The target is a helix-turn-helix domain-containing protein from Clostridium.

Target sequence: MSKVLFLRRGYAIPQELVADKLGISRKTLRKKEKGEGDFTKSEMIAYTDILKNYDPELTVDEIFFN

Starting nanobody, numbered sequentially along its chain: EVQLQASGGGFVQPGGSLRLSCAASGSTSSIKIMGWFRQAPGKEREFVSAIFLTDPPVSYYADSVKGRFTISRDNSKNTVYLQMNSLRAEDTATYYCAPITGRLFSGGYDYWGQGTQVTVSS

Co-folded model of the target and the binder:
Amino acid sequence: MSKVLFLRRGYAIPQELVADKLGISRKTLRKKEKGEGDFTKSEMIAYTDILKNYDPELTVDEIFFN
Amino acid sequence: EVQLQASGGGFVQPGGSLRLSCAASGSTSSIKIMGWFRQAPGKEREFVSAIFLTDPPVSYYADSVKGRFTISRDNSKNTVYLQMNSLRAEDTATYYCAPITGRLFSGGYDYWGQGTQVTVSS
């Protein structure tokens, strides 16, 4: 389980909401969240922006690189 | 203001088990995620496990402990546990609990308390 999947599940954020914001399908999102594909830089930024609604101190580095 | 107290450490042989507790008191209503961290002498502090205090809870583990450690919480959500099974010498460390925020993930957390010592030795 990736850190980003942990946060999405814990905050109960719908897959569809994230997939729409990232511009990818729900299937692609599930694969990337499981580590079966890399997020692009723009996808990481968009995902982090969603998560900042729950914790404004979150950063791309914390979520995707640590 | 939140007060966190880690406890339950001790001396154990390889292959043994210990159960750590983290009791939270004070202004705990804003705490959504609790985590366990550990630091061995001469090493950087490392992440061990985290739990969302939701119902049902959501848990996350470092690869080094996955399958051996289990994080859980009590019904009050004021106590988090770390069940450590199949302990190895490399698990020897001081274990800390902390609320997990963005600041903590960025390494900006200023205090960790006393922690609880786990020593795995034959």
């Amino acid at each position: 389980m990736s850190k980003v999947l942990f946060l999405r599940r814990g905050y109960a954020i719908p897959q569809e909401l994230v997939a729409d914001k990232l511009g990818i399908s729900r299937k692609t999102l599930r694969k990337k969240e499981k580590g079966e594909g890399d997020f692009t830089k723009s996808e990481m930024i968009a995902y982090t922006d969603i998560l900042k609604n729950y914790d404004p101190e979150l950063t791309v580095d914390e979520i995707f690189f640590n | 203001e939140v007060q966190l107290q880690a406890s339950g450490g001790g001396f154990v042989q390889p292959g043994g088990s210990l159960r750590l507790s983290c009791a939270a008191s004070g202004s705990t209503s804003s705490i959504k995620i609790m985590g366990w961290f550990r630091q061995a002498p001469g090493k950087e502090r490392e992440f061990v496990s985290a739990i969302f205090l939701t119902d049902p809870p959501v848990s996350y583990y470092a690869d080094s402990v996955k399958g051996r450690f289990t994080i859980s919480r009590d019904n009050s959500k004021n106590t988090v546990y770390l069940q450590m099974n199949s302990l190895r010498a490399e698990d020897t460390a001081t274990y800390y609990c902390a609320p997990i925020t963005g600041r903590l993930f960025s390494g900006g957390y200023d205090y960790w308390g006393q922690g609880t010592q786990v020593t795995v030795s034959s």

All structures and binding outcomes here are computed predictions, not measurements.

## Trial 1: Two leucines in CDR2

What does F52L/T54L do to the starting nanobody, the first template? Predicted binding is much weaker, so the template stays. Binder F52 lies against target F6, L7, G10 and Y11, a largely nonpolar helical patch, while binder T54 only grazes G10. The variant cannot be placed reliably on the target, so its contacts offer no explanation and neither leucine can be singled out.

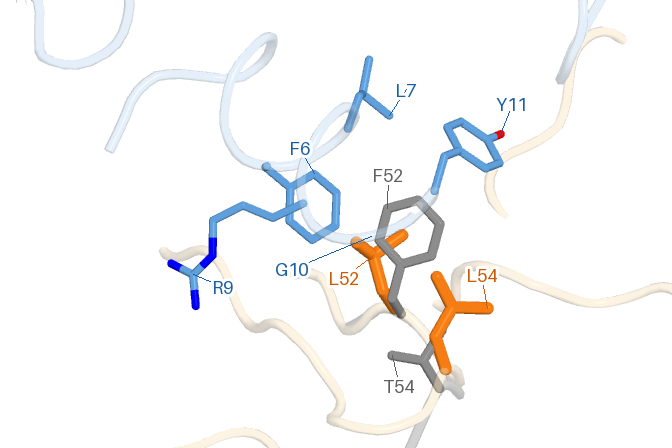
F52L/T54L is overlaid on the template's pose, with old side chains gray, new ones orange, and target F6, L7, R9, G10 and Y11 blue. Only one of the repeated predictions is pictured each time, with dashes for its possible hydrogen bonds; the text goes by what most predictions agree on, which may be fewer bonds.

## Trial 2: CDR1 and CDR3 together

How does I33M/I100Y/T101S fare? It ranks better and becomes the template. In CDR1, binder M33 rests on target F6, as isoleucine did. In CDR3, neither residue at position 100 makes a lasting contact, and S101 gives up the threonine's faint touch on target D55 and E57. Binder V58 gains contact with target M1, while binder G102 loses its backbone hydrogen bond to target D55. These exchanges do not clearly explain the gain.

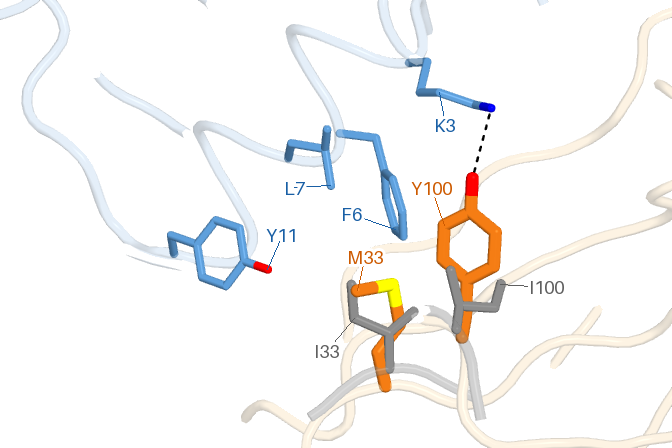
I33M and I100Y are shown with target K3, F6, L7 and Y11.

## Trial 3: Alanine and methionine in CDR2

What follows from F52A/P57M? Predicted binding is greatly improved, and both replacements enter the template. Binder A52 keeps only target F6 from the patch that phenylalanine covered, and binder position 57 makes no stable contact before or after. CDR1 now reaches the vacated surface, with binder M33 adding target L7 and G10, and binder K32 meeting target Y11. Removing the ring may let CDR1 settle against the helix, although the loss of proline could also contribute.

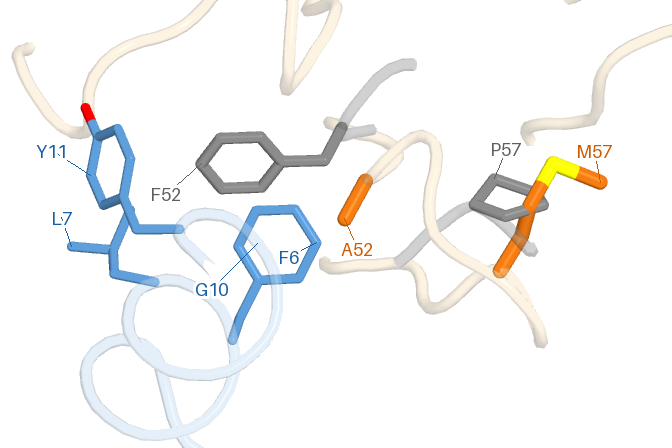
F52A/P57M is shown with target F6, L7, G10 and Y11.

## Trial 4: Tryptophan and aspartate in CDR2

How does the template respond to A52W/T54D? The modelled interface deteriorates sharply, and the pair is dropped. Binder W52 covers target F6, L7, G10 and Y11 and hydrogen bonds to the backbone of F6. Binder D54 loses the threonine's light touch on target R9 and G10. Meanwhile, binder K32 loses target Y11, and binder M33 loses G10 and Y11. A large ring at 52 seems to compete with CDR1 for the same surface, so more contacts from one residue need not mean a better interface.

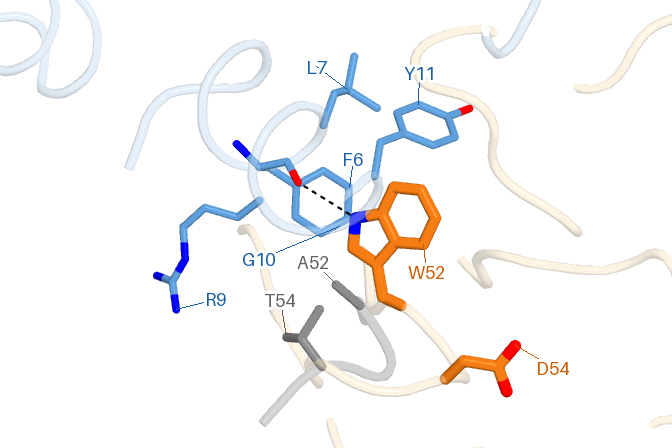
A52W/T54D appears beside target F6, L7, R9, G10 and Y11.

## Trial 5: All three loops

What is the effect of M33V/V58Y/Y100Q? The variant ranks far worse and is set aside. In the template, binder M33, V58 and now Y100 all press on target F6, with M33 also covering L7, G10 and Y11, and V58 reaching M1 and R9. No dependable pose emerges for the variant. Changing three neighbours of one ring may spoil the fit around it, but their effects cannot be separated.

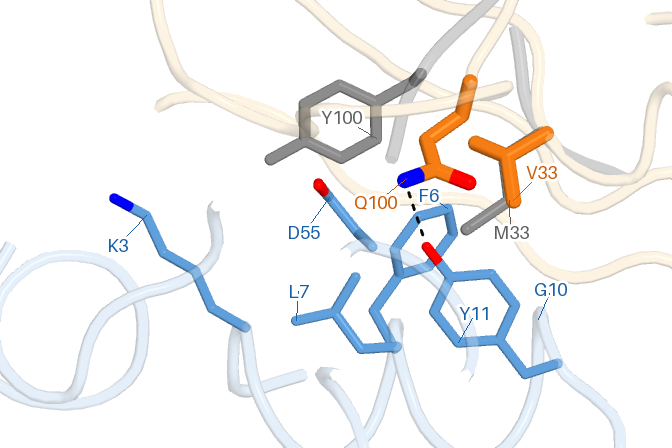
M33V and Y100Q are drawn with target K3, F6, L7, G10, Y11 and D55.

## Trial 6: Smaller residues in CDR3

What happens with Y100V/S101G? Predicted binding is strongly reduced, leaving the template as it is. Binder V100 lacks the tyrosine's contact with target F6. Binder S101 hydrogen bonds to target D55 and, through its backbone, to target Y11, whereas glycine, with no hydroxyl, merely brushes D55. Binder G102 also switches its backbone bond from target K3 to target D55. A new salt bridge from the binder's own D55 to target R9 apparently cannot offset this rearrangement.

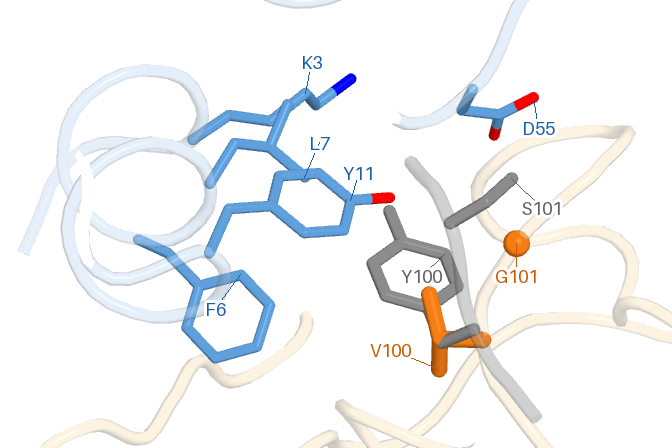
Y100V/S101G is shown with target K3, F6, L7, Y11 and D55.

## Trial 7: Two starting residues revisited

Does M33I/S101T change the picture? Predicted binding is essentially unchanged, and the template keeps M33 and S101. Binder I33 covers target F6, L7, G10 and Y11, just as methionine does. Binder T101 retains the hydrogen bond and packing with target D55, though not the backbone bond to Y11. The pair is probably tolerated because it preserves a sizeable nonpolar group at 33 and a small hydroxyl side chain at 101.

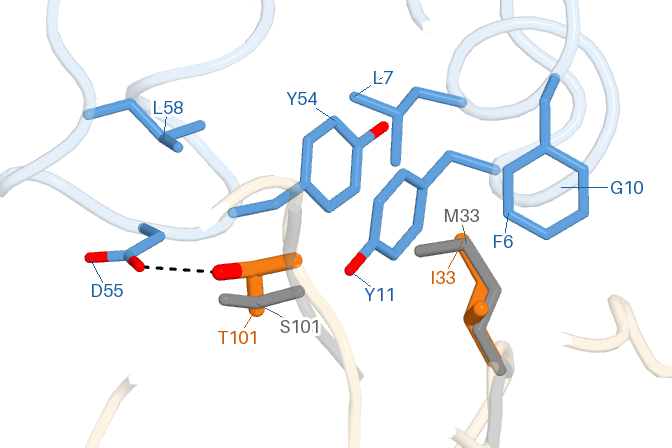
M33I/S101T appears with target residues including F6, L7, Y11 and D55.

## Trial 8: Lysine and tyrosine in CDR3

Where does Y100K/G102Y rank? It ranks far worse than the template, which is retained. Binder K100 loses the ring's contact with target F6, and Y102 loses the glycine's backbone bond to target K3. The pose shifts, and although binder T54 gains target G10, binder S101 parts from target Y11 and D55. A charge may suit the surface of F6 poorly, or the loop may need glycine's compactness and flexibility.

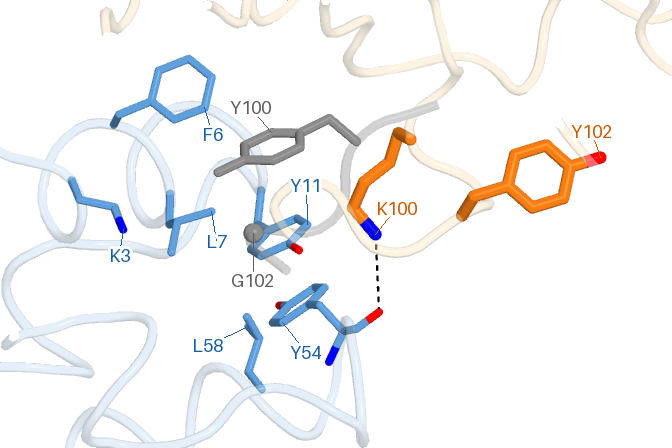
Y100K/G102Y is drawn with target residues including K3, F6, L7 and Y11.

## Trial 9: Two aromatics in CDR3

And what of Y100F/G102Y? This pair is predicted to be very damaging and is not kept. Binder F100 preserves the packing against target F6, but Y102 loses the bond to target K3. Elsewhere, binder K32, M33 and A52 lose target Y11, L7 and F6, respectively. Since the ring contact survives, suspicion falls on G102Y, although the missing hydroxyl at 100 may also matter.

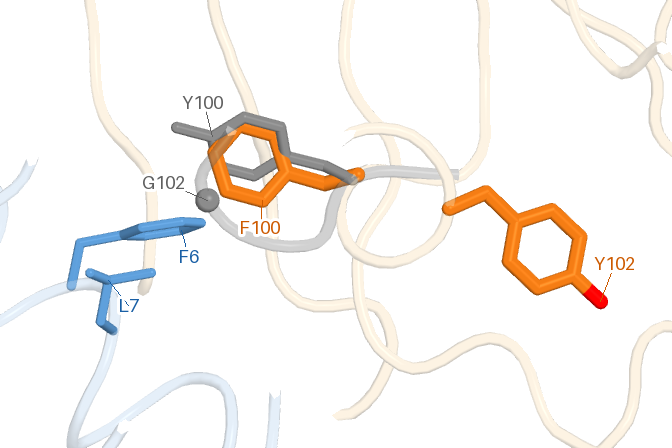
Y100F/G102Y is shown near target F6 and L7, with the template overlaid on the new pose.

## Trial 10: The start of CDR2

What does A50K/I51Y bring? Predicted binding is far weaker, and the template stands. Binder A50 sits against target F6, which binder I51 only skims. The variant has no trustworthy pose to inspect. A long, charged lysine may not fit where a methyl group meets an aromatic ring, and tyrosine at 51 could disturb the nanobody's own packing.

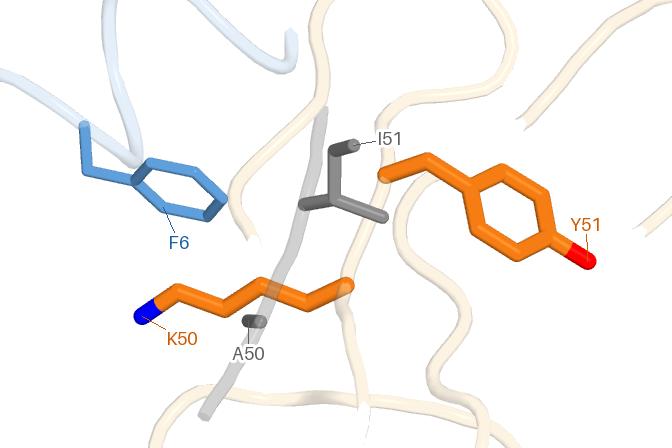
A50K/I51Y appears beside target F6.

## Trial 11: Arginine and glycine in CDR2

How does A50R/S59G compare with the template? It ranks much worse and is discarded. Binder S59 makes only glancing contact with target M1 and F6, while A50 lies directly on F6. The variant's placement is again uncertain. Both trials with a long, basic residue at 50 are consistent with a need for something small there, but each includes a second replacement, and glycine could loosen the strand at 59.

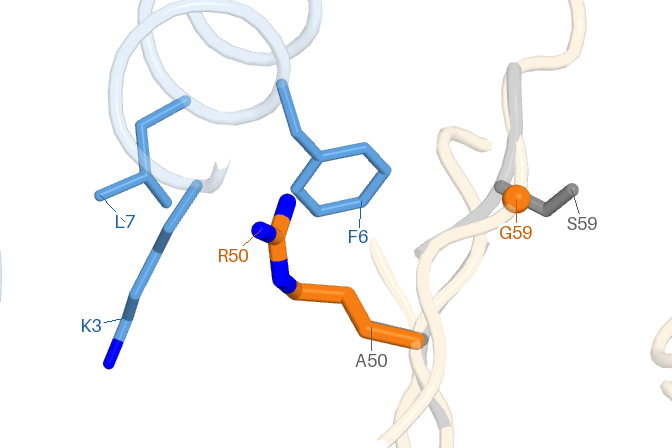
A50R/S59G is overlaid on the template's pose beside target K3, F6 and L7.

## Trial 12: CDR2 and CDR3 together

What comes of T54L/S101T/G102Y? The modelled interface deteriorates greatly, so none is carried forward. Binder position 54 remains peripheral, near target R9. Binder Y102 trades the bond to target K3 for a backbone bond to target D55 and packing on D55 and E57, while T101 lacks the serine's hydrogen bonds. Binder K32 and M33 also lose target Y11 and L7, respectively. S101T is tolerated in trial 7, which points toward the other replacements, perhaps with Y102 displacing its neighbour from target D55.

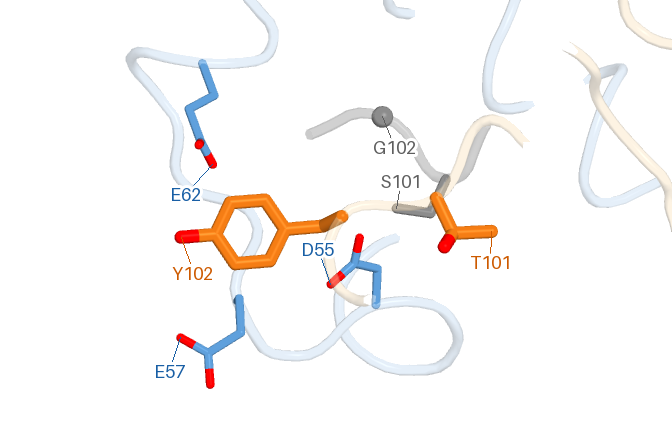
S101T and G102Y are shown with target D55, E57 and E62, with the template overlaid on the new pose.

## Trial 13: The charge of CDR3

What does S101E/R103G do? Predicted binding is sharply reduced, and the template is unaltered. Binder R103 lies along target D55, E57, L58 and E62 and forms a salt bridge with E57, while binder S101 bonds to target D55 and Y11. Neither new residue holds a contact. The pair removes a positive charge and adds a negative one near an acidic patch, so lost attraction and added repulsion are both plausible causes.

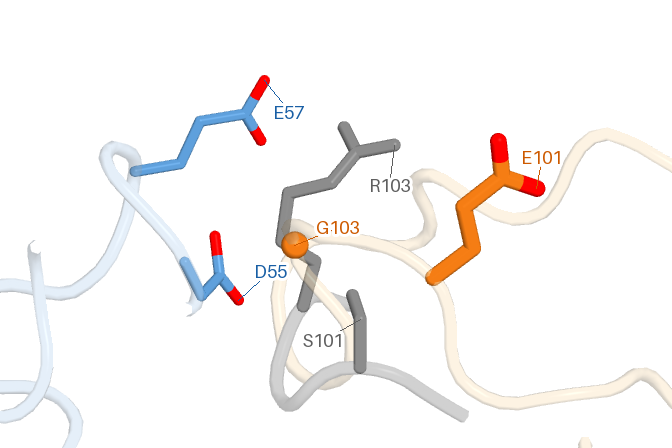
S101E/R103G is drawn with target D55 and E57, with the template overlaid on the new pose.

## Trial 14: The rim of the interface

How does T54R/L104M turn out? Predicted binding is stronger, and this variant becomes the template. Binder T54 only grazes target R9 and G10, as binder L104 does target E62. Neither R54 nor M104 makes a persistent contact, and binder A52 loses its packing on target F6. The contacts at the replaced positions do not account for the improvement, and neither replacement can take the credit alone.

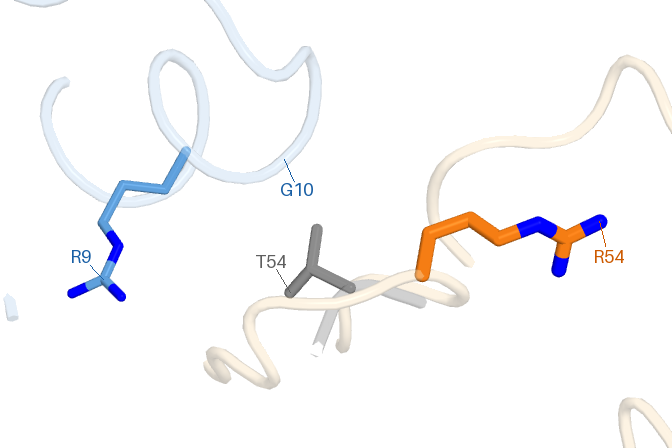
T54R is shown with target R9 and G10.

## Trial 15: Branched residues in CDR3

What is the result of Y100I/S101T? It ranks far worse and is not adopted. In the current template, binder Y100 both rests on target F6 and hydrogen bonds to target K3. Isoleucine, without a ring or hydroxyl, does neither. Binder T101 loses the serine's bonds to target Y11 and D55, G102 its bond to target K3, and R103 a salt bridge to target D55. Given trial 7, Y100I is the likelier cause, suggesting that the tyrosine helps position the whole loop.

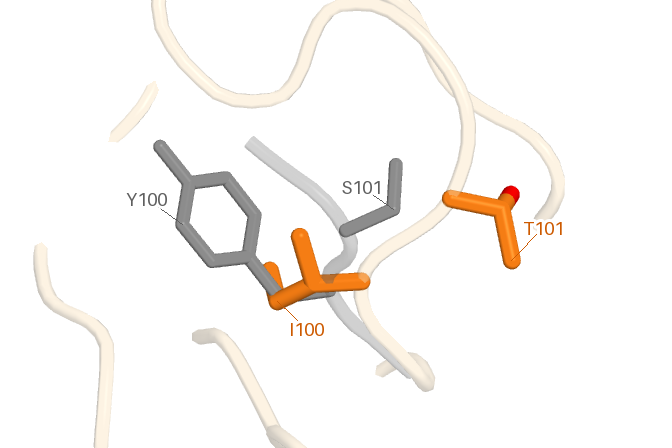
Y100I/S101T is shown with the template overlaid on the new pose and no target residue near enough to draw.

## Trial 16: Two serines

What happens under S59H/S101G? Predicted binding is much weaker, so both serines stay. Binder H59 only skims target M1 and F6, much as serine skims F6. Binder G101 remains near target Y11 and D55 but bonds to neither, and binder G102 and M33 lose target K3 and L7, respectively. As in trial 6, binder D55 gains a salt bridge to target R9 without rescuing the variant. The shared glycine suggests, without isolating it, that the hydroxyl at 101 helps anchor CDR3.

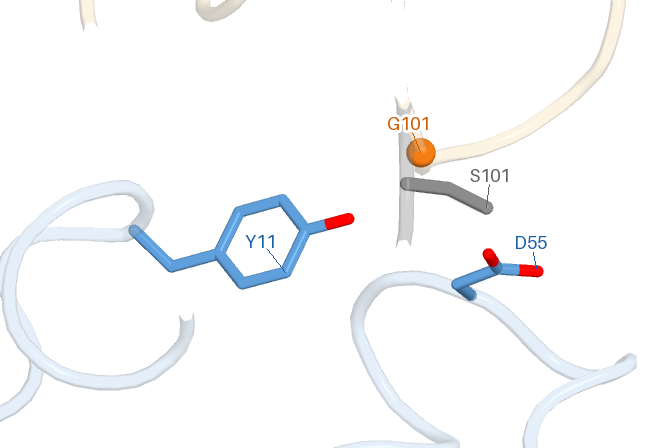
S101G appears beside target Y11 and D55.

## Trial 17: Alanine in CDR1, threonine in CDR3

How does M33A/S101T fare? It is predicted to be highly damaging, and the template holds. Binder M33 spans target F6, L7, G10 and Y11, and S101 bonds to target Y11 and D55, but the variant yields no reliable pose for comparison. Trial 7 tolerates the same threonine alongside isoleucine at 33, albeit in an earlier template. Alanine is therefore probably too short to cover the nonpolar patch.

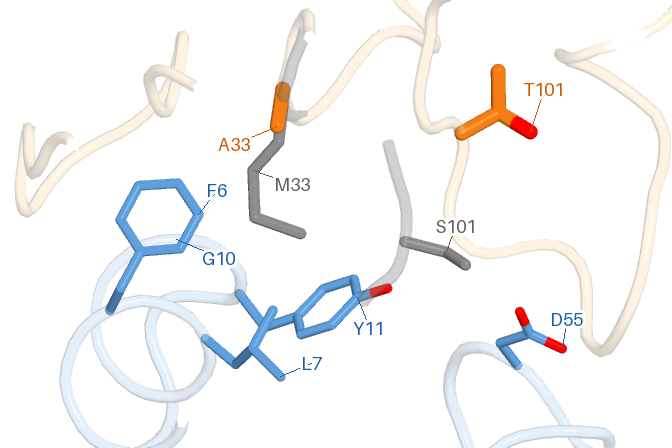
M33A/S101T is overlaid on the template's pose with target F6, L7, G10, Y11 and D55.

## Trial 18: Tyrosines along CDR3

What does Y100G/G102Y/R103Y produce? The modelled interface deteriorates severely, and the variant is left behind. Binder G100 loses target K3 and F6, and the backbone at 102 bonds to target D55 instead of K3. Binder Y103 keeps none of the arginine's packing or its salt bridges to target D55 and E57, and binder S101 loses its bond to target Y11. The new rings apparently replace neither the ring at 100 nor the charge at 103.

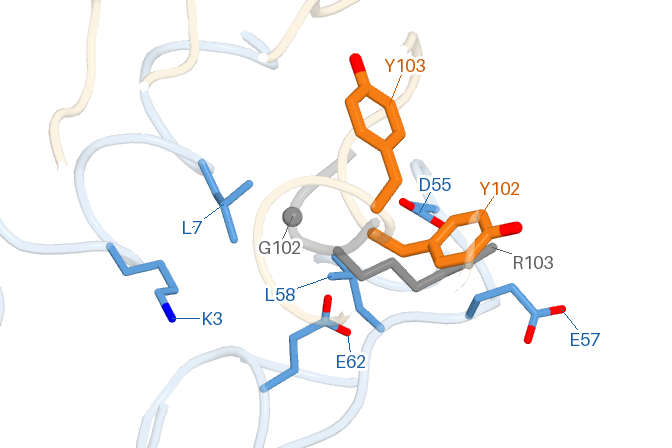
G102Y and R103Y are drawn with target K3, L7, D55, E57, L58 and E62.

## The resulting design

The best design overall is the template from trial 14, carrying I33M/F52A/T54R/P57M/I100Y/T101S/L104M. It ranks far better than the starting nanobody, and its interface is predicted with confidence.

Final sequence: EVQLQASGGGFVQPGGSLRLSCAASGSTSSIKMMGWFRQAPGKEREFVSAIALRDPMVSYYADSVKGRFTISRDNSKNTVYLQMNSLRAEDTATYYCAPYSGRMFSGGYDYWGQGTQVTVSS

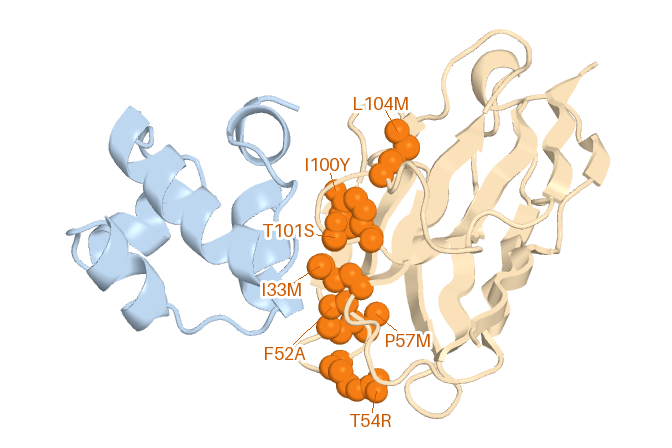
The final complex shows the target in pale blue and the binder in pale orange, with side chains that differ from the start as orange spheres.

## What this target wants

The predictions favor a nonpolar cradle around target F6, formed by binder M33, A50, V58, Y100 and framework Y60, which also meets target S2 and K3. Methionine or isoleucine at 33 extends the coverage to target L7, G10 and Y11, with binder K32 also resting on Y11. A small residue at 52 appears to leave room for this arrangement.

In CDR3, they favor tyrosine at 100 for target F6 and K3, a small hydroxyl side chain at 101 for target D55, glycine at 102 for a backbone bond to target K3, and arginine at 103 for the target's acidic D55, E57 and E62. Binder R54, M57 and M104 arrive with predicted gains but have no clear contact role.

Because every trial combines replacements, advice on single positions is inferred. The predictions argue against bulky rings at 52 or 102, long basic residues at 50, alanine at 33, giving up the tyrosine at 100, glycine or glutamate at 101, and removing the charge at 103.